User: How does this minibinder sit on its target, Actin-interacting protein 1-like from Neoptera?

Target: DTNLNFQVAWKPDGTQLLTASGDKTCRLWDIETKSVVSEFIMGNQVEDQQVSCLWQGDYLLTVSLSGFISYLDVNNPSTPIRVIKGHNKPITALALSPDRGTVFTGSHDGFITRWNAKTGEWCSK

Starting design: DRTEAELLARAEELFRLQEARLGRIPRTAREFARALRQVLEEYGQGFSDRERGIFSVLFLIAWAEAKAQ

In silico complex, binder last:
Amino acid sequence: DTNLNFQVAWKPDGTQLLTASGDKTCRLWDIETKSVVSEFIMGNQVEDQQVSCLWQGDYLLTVSLSGFISYLDVNNPSTPIRVIKGHNKPITALALSPDRGTVFTGSHDGFITRWNAKTGEWCSK
Amino acid sequence: DRTEAELLARAEELFRLQEARLGRIPRTAREFARALRQVLEEYGQGFSDRERGIFSVLFLIAWAEAKAQ
Repeated sequence: DTNLNFQVAWKPDGTQLLTASGDKTCRLWDIETKSVVSEFIMGNQVEDQQVSCLWQGDYLLTVSLSGFISYLDVNNPSTPIRVIKGHNKPITALALSPDRGTVFTGSHDGFITRWNAKTGEWCSK
Repeated sequence: DRTEAELLARAEELFRLQEARLGRIPRTAREFARALRQVLEEYGQGFSDRERGIFSVLFLIAWAEAKAQ
């Protein structure tokens, strides 16, 4: 437990980094230039603090204290591709299945929930 | 407010300073987090939330580069 106010997810080839921040912003970074390529403002409320993020294929996902899962749109940073109300309480854990097809979210609501990584559709159970 | 370039230069400067003080770069994420927290406490008092967020990631990138060498 490092008590950092941000989390990171690397593009698999190491050329870019996605960050999820307690300042309610996600950022996409170019490692070669060490500069912010895109900024994703997620809101202005405390619960819009971003807890964790994932880089899965072409999909950039972030999760918040409000329980939302957001798929970020690099081409339209102001509007997520998809926003899912995944939990009623803060999301505290985010993980990807080994085959990369399923996203797991854990929350203070006491549930671990499974989602199709590509579509964001809730998987039963 | 500070530009990204100013924050980059500052993050690289303070990373080298912290390395010199400690005698080595951080070896673990826990050590890195401690180093970052110390630097922010000593030198980051005037940073906005945005500046702190950007600085912190640039400090991480400096660490990643140092490990690659």

Reply: All structures and binding outcomes here are computed, not measured. Binder helix 3 lies across the target's strands, setting I54, S56, V57, L58, L60 and I61 against a largely hydrophobic surface around target F6 and W29. Binder E12 and E65 form salt bridges with target K34, while binder R50 pairs with target E39 but also sits near the like-charged target R27. Helix 2 meets the target's N-terminal end. This design is the first incumbent, the running best against which each round is judged.

User: What does I54->A do to the binder?

Reply: It is predicted to impair binding severely. Isoleucine rests against target R27 and W29, and with alanine the binder cannot be placed reliably. A methyl group is probably too small to cover those side chains.

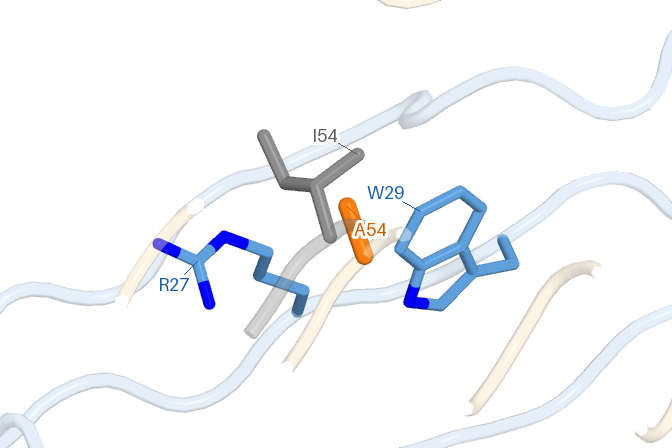
I54->A beside target R27 and W29, with the old side chain gray, the new one orange and target residues blue. Only one of the repeated predictions is pictured each time, with dashes for its possible hydrogen bonds; the description keeps to bonds found in a majority of the models.

User: And V57->F together with E65->S?

Reply: The pair comes out far behind in the prediction. Valine contacts target F6, T19 and W29, and glutamate pairs with target K34, but the variant has no dependable placement. Crowding by phenylalanine or loss of the salt bridge could be responsible.

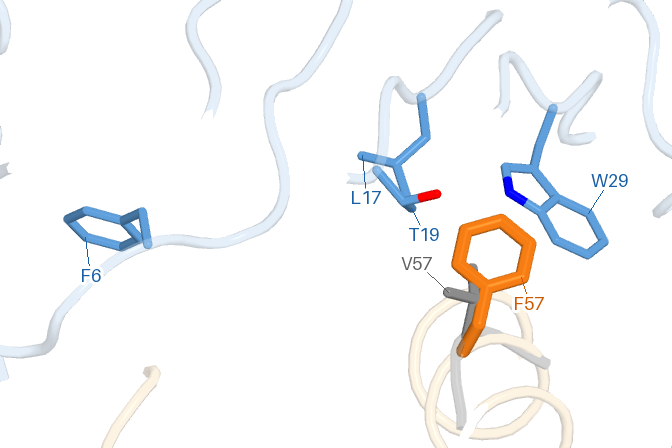
V57->F among target F6, L17, T19 and W29.

User: What about V57->G?

Reply: This is predicted to improve binding and becomes the incumbent. Glycine only grazes target F6 and W29, but binder D49, L60 and I61 gain contacts with target D23, L17 and W29, respectively. Binder E4 loses its hydrogen bond to the backbone of target V36, and binder A33 leaves target T2 and L4. Removing the side chain may let helix 3 settle closer.

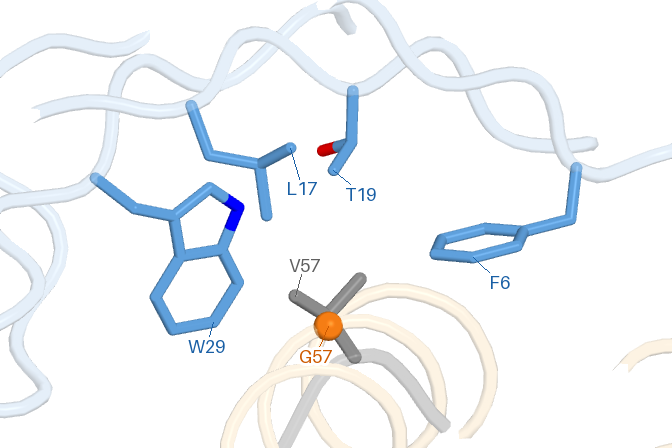
V57->G among target F6, L17, T19 and W29.

User: How does A33->M fare?

Reply: It comes out ahead in the prediction and is kept. On helix 2, alanine merely brushes target D1, whereas methionine reaches target F6. Its long, flexible, nonpolar side chain plausibly helps bury that ring.

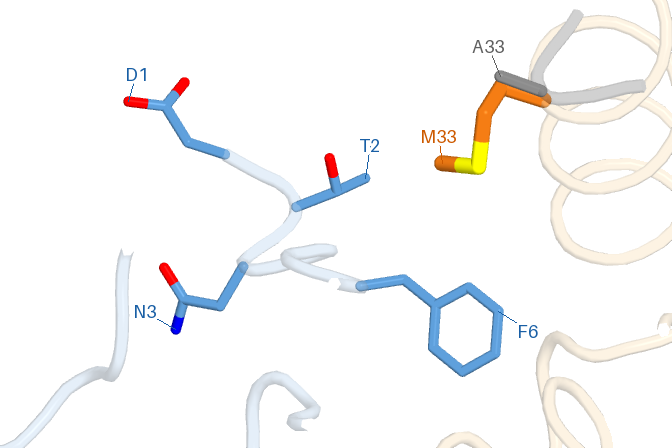
A33->M near target D1, T2, N3 and F6.

User: And Q45->P?

Reply: Predicted binding is essentially unchanged, so the incumbent stays. Neither residue makes lasting contact with the target from this binder loop.

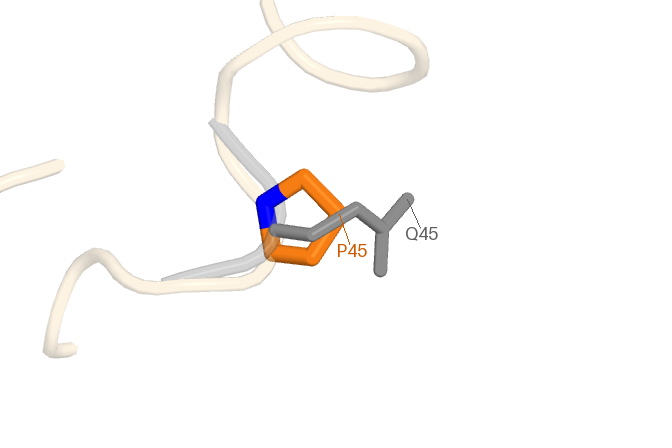
Q45->P, with no target residue near enough to draw.

User: What happens with G53->E?

Reply: The prediction puts it far behind. This helix 3 glycine skims target F6, S21, R27 and W29, and glutamate leaves the binding mode uncertain. There is probably little room here for a long, charged side chain.

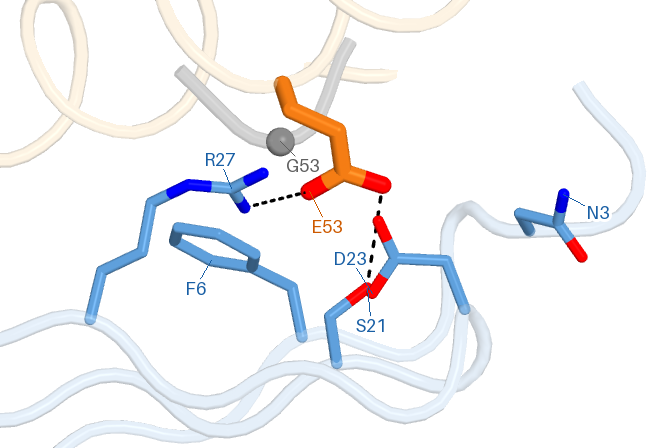
G53->E near target F6, S21, D23 and R27.

User: What about S56->V?

Reply: It is predicted to impair binding greatly. Both residues lie against target F6, but binder R37 loses contact with target L4, and binder D49 with target D23. Branched valine may disturb how the helix seats, though the contacts hardly explain so large a drop.

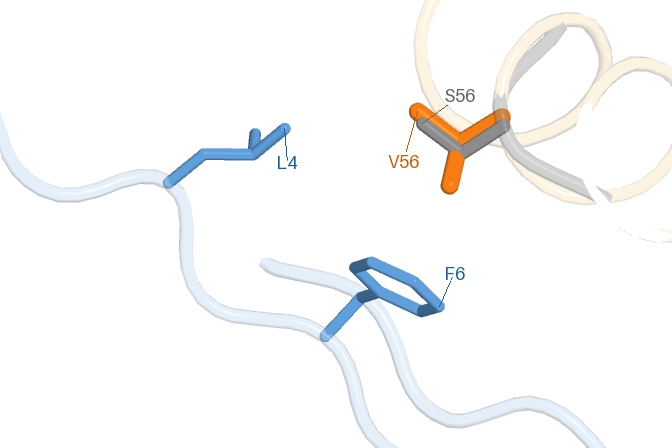
S56->V beside target L4 and F6.

User: And I61->M?

Reply: This comes out far behind in the prediction. Methionine meets the same target W29, I31 and K34, while binder L58 loses touch with target K34. Isoleucine's compact, branched shape may fit this site more snugly.

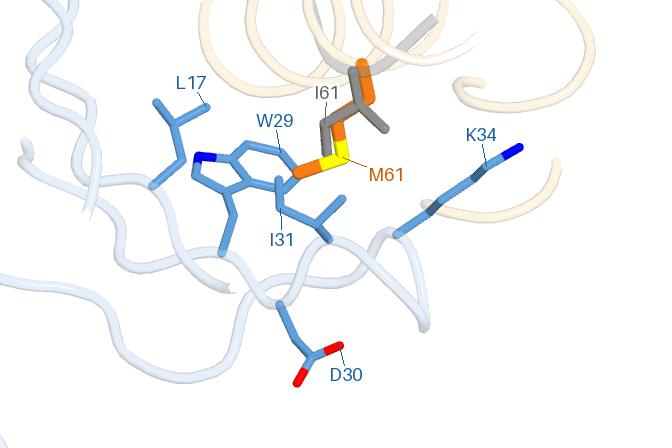
I61->M among target L17, W29, D30, I31 and K34.

User: How about E4->F?

Reply: Binding is predicted to be badly impaired. Glutamate on helix 1 leans against target V36, and with phenylalanine no trustworthy complex emerges. A bulky ring may not fit this edge, but the cause is unclear.

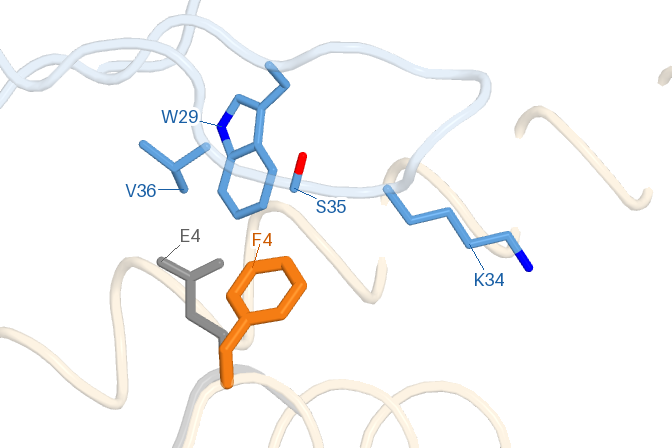
E4->F laid onto the earlier design's pose, near target W29, K34, S35 and V36.

User: What do E4->Q and L60->A do together?

Reply: They come out about level in the prediction and are not kept. Glutamine only brushes target V36. At binder position 60, leucine contacts target V8, W10 and L17, while alanine retains just W10. The lost packing seems dispensable in this combination.

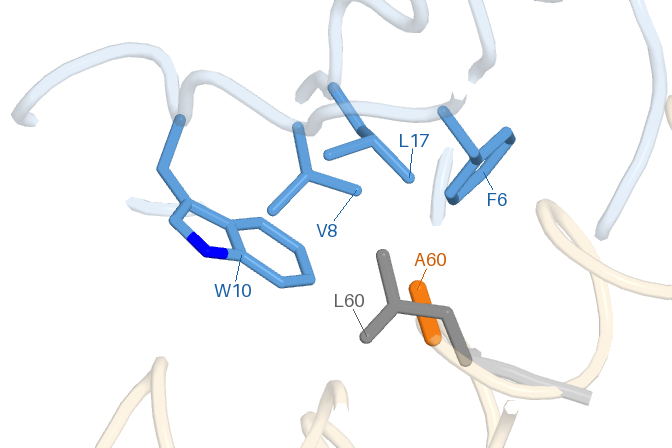
L60->A near target F6, V8, W10 and L17.

User: And A29->Q with L60->A?

Reply: This pair is predicted to improve binding, and both join the incumbent. Binder A29 has no stable partner, but glutamine hydrogen-bonds to target Q7 and the backbone of target V8, also resting against that valine. Binder A60 again keeps only target W10, which binder W63 now meets too. Binder E4, R37 and L58 lose contact with target V36, L4 and K34, respectively. An amide suits the polar groups of an exposed strand, and the previous round hints that glutamine matters, but neither substitution is tested alone.

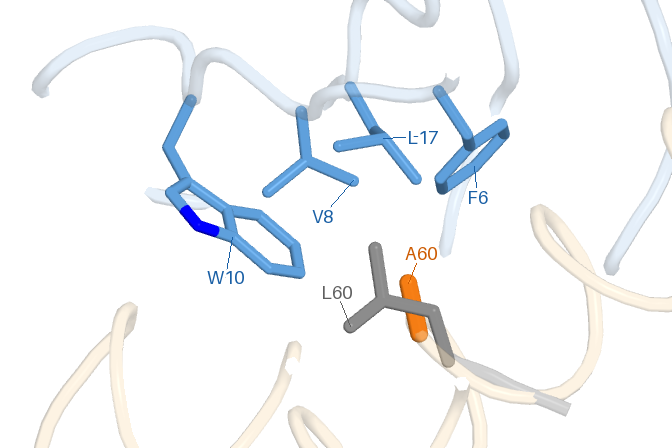
L60->A beside target F6, V8, W10 and L17.

User: What does E41->A do?

Reply: The prediction hardly moves, and the incumbent stands. Glutamate has no regular target partner, and alanine just grazes target T2. Binder R37 regains target L4 without evident benefit.

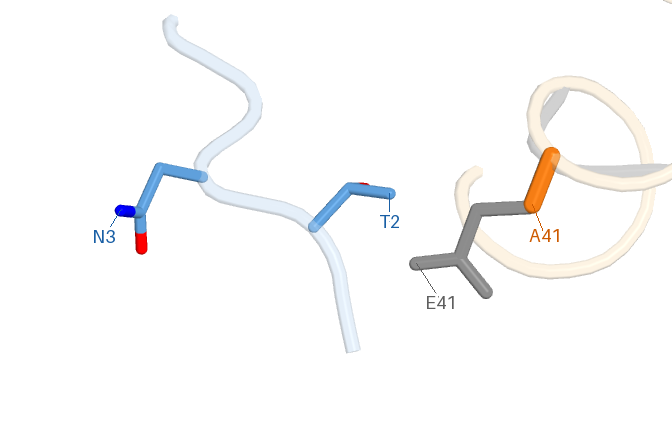
E41->A near target T2 and N3.

User: And R52->T?

Reply: It roughly ties in the prediction and is set aside. Arginine makes no persistent target contact, while threonine lightly touches target L4, which binder R37 also regains.

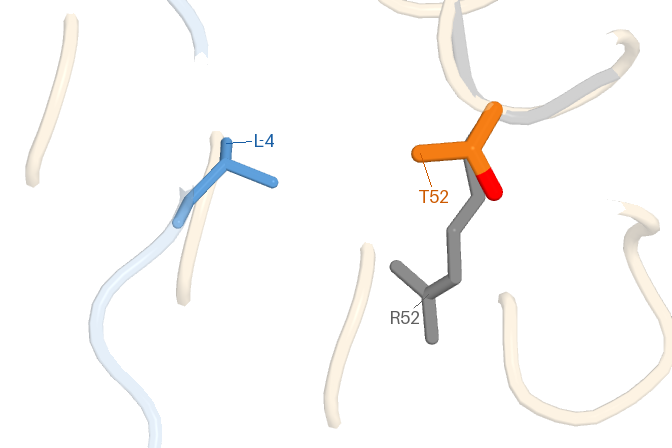
R52->T beside target L4.

User: How does R37->E fare?

Reply: Predicted binding stays about the same, so arginine remains. Unlike arginine in the incumbent, glutamate lies against target T2 and L4 and hydrogen-bonds to the backbone of target N3. Binder Q29 also gains a hydrogen bond to target W10. The target's chain end may be too mobile or exposed to reward extra contacts.

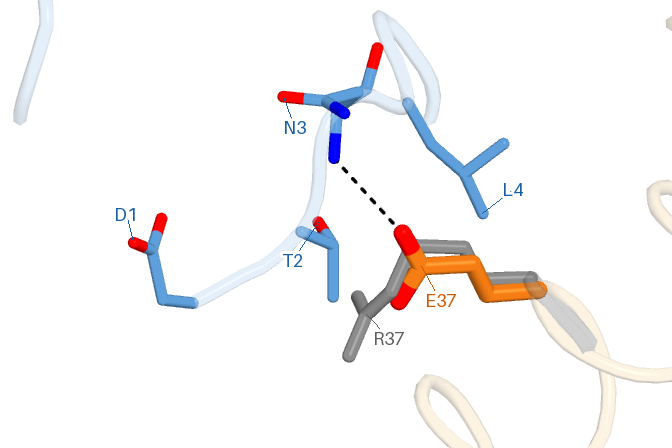
R37->E near target D1, T2, N3 and L4.

User: What about D49->K with G57->I?

Reply: Together they are predicted to impair binding sharply. Aspartate contacts target D23, and glycine skims target F6, L17, T19 and W29, but the variant finds no convincing placement. Bulk at binder position 57 is a plausible cause, consistent with the earlier rounds, though lysine may contribute.

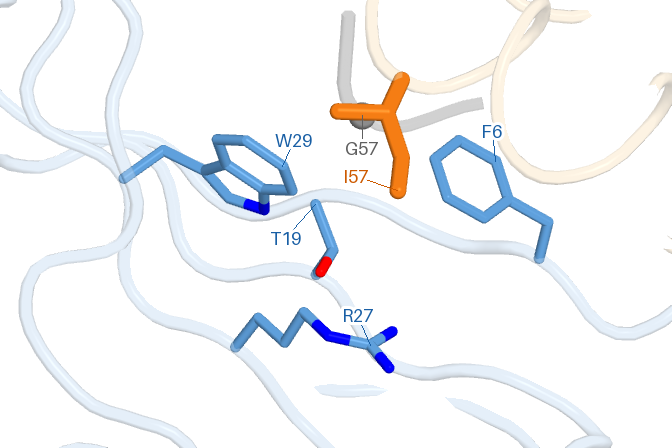
G57->I among target F6, T19, R27 and W29.

User: And I61->H?

Reply: It falls far behind in the prediction. Histidine keeps target W29, I31 and K34, adds target S35 and hydrogen-bonds to the backbone of target D30, but the binder shifts. Binder L8 and E12 lose target K34, and binder Q29 trades its hydrogen bond to target Q7 for contacts with target W10, K11 and P12. As with methionine, the same neighbours apparently do not ensure the same fit.

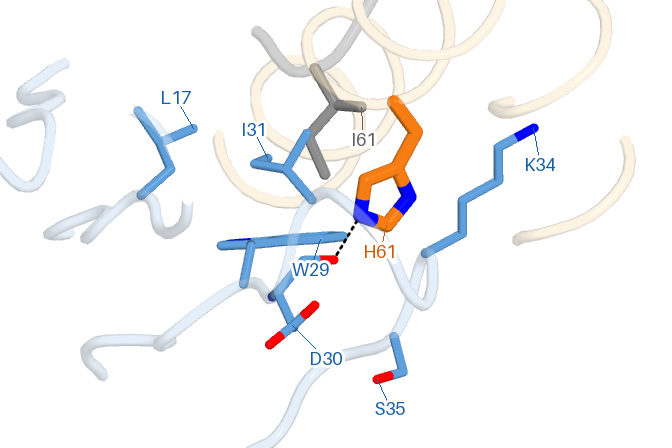
I61->H among target W29, D30, I31, K34 and S35.

User: What does E65->S do alone?

Reply: It leaves predicted binding much the same and is not kept. The salt bridge to target K34 dwindles to a glancing contact, while binder Q29 gains a hydrogen bond to target W10. This points to V57->F as the problem in the earlier pair, although the surrounding design differs.

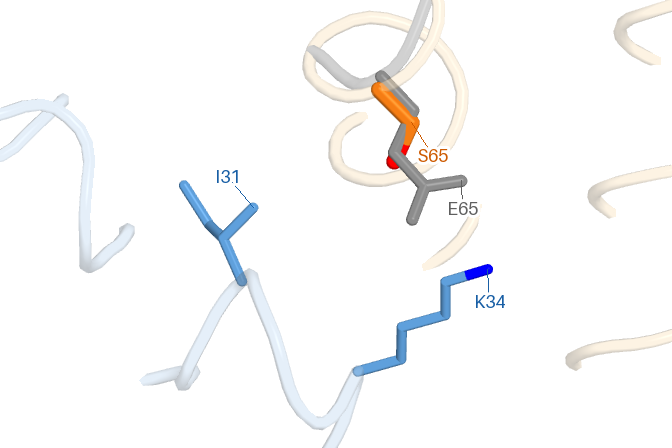
E65->S beside target I31 and K34.

User: Which design is best overall?

Reply: The incumbent carrying A29->Q, A33->M, V57->G and L60->A comes out far ahead of the start in the prediction, with a confidently modelled interface.

Final design: DRTEAELLARAEELFRLQEARLGRIPRTQREFMRALRQVLEEYGQGFSDRERGIFSGLFAIAWAEAKAQ

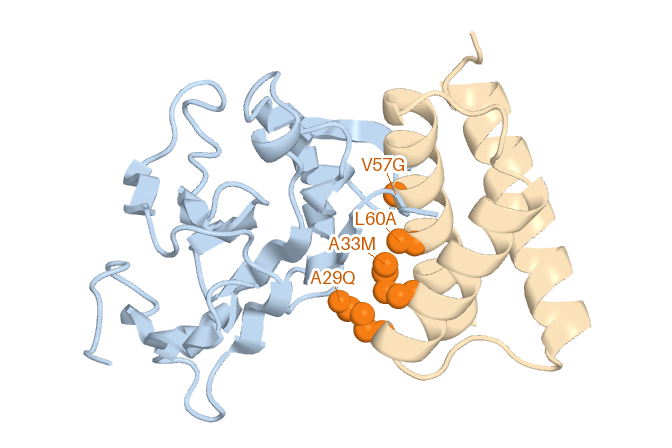
The whole final complex, with the target pale blue, the binder pale orange and side chains that differ from the start as orange spheres.

User: What does this target want from a binder?

Reply: The predictions favor a helix lying close across target F6 and W29, with glycine at binder positions 53 and 57, serine at 56, and branched, hydrophobic isoleucine at 54 and 61. From helix 2, they favor methionine at 33 reaching target F6, and glutamine at 29 bonding to target Q7 and V8, the latter alongside alanine at binder position 60. Binder E12 and E65 pair with target K34, though E65 appears dispensable.

They disfavor added bulk at binder positions 53, 56 and 57, alanine at 54, methionine or histidine at 61, and phenylalanine at 4. Extra contacts with the target's N-terminal end bring no clear predicted gain.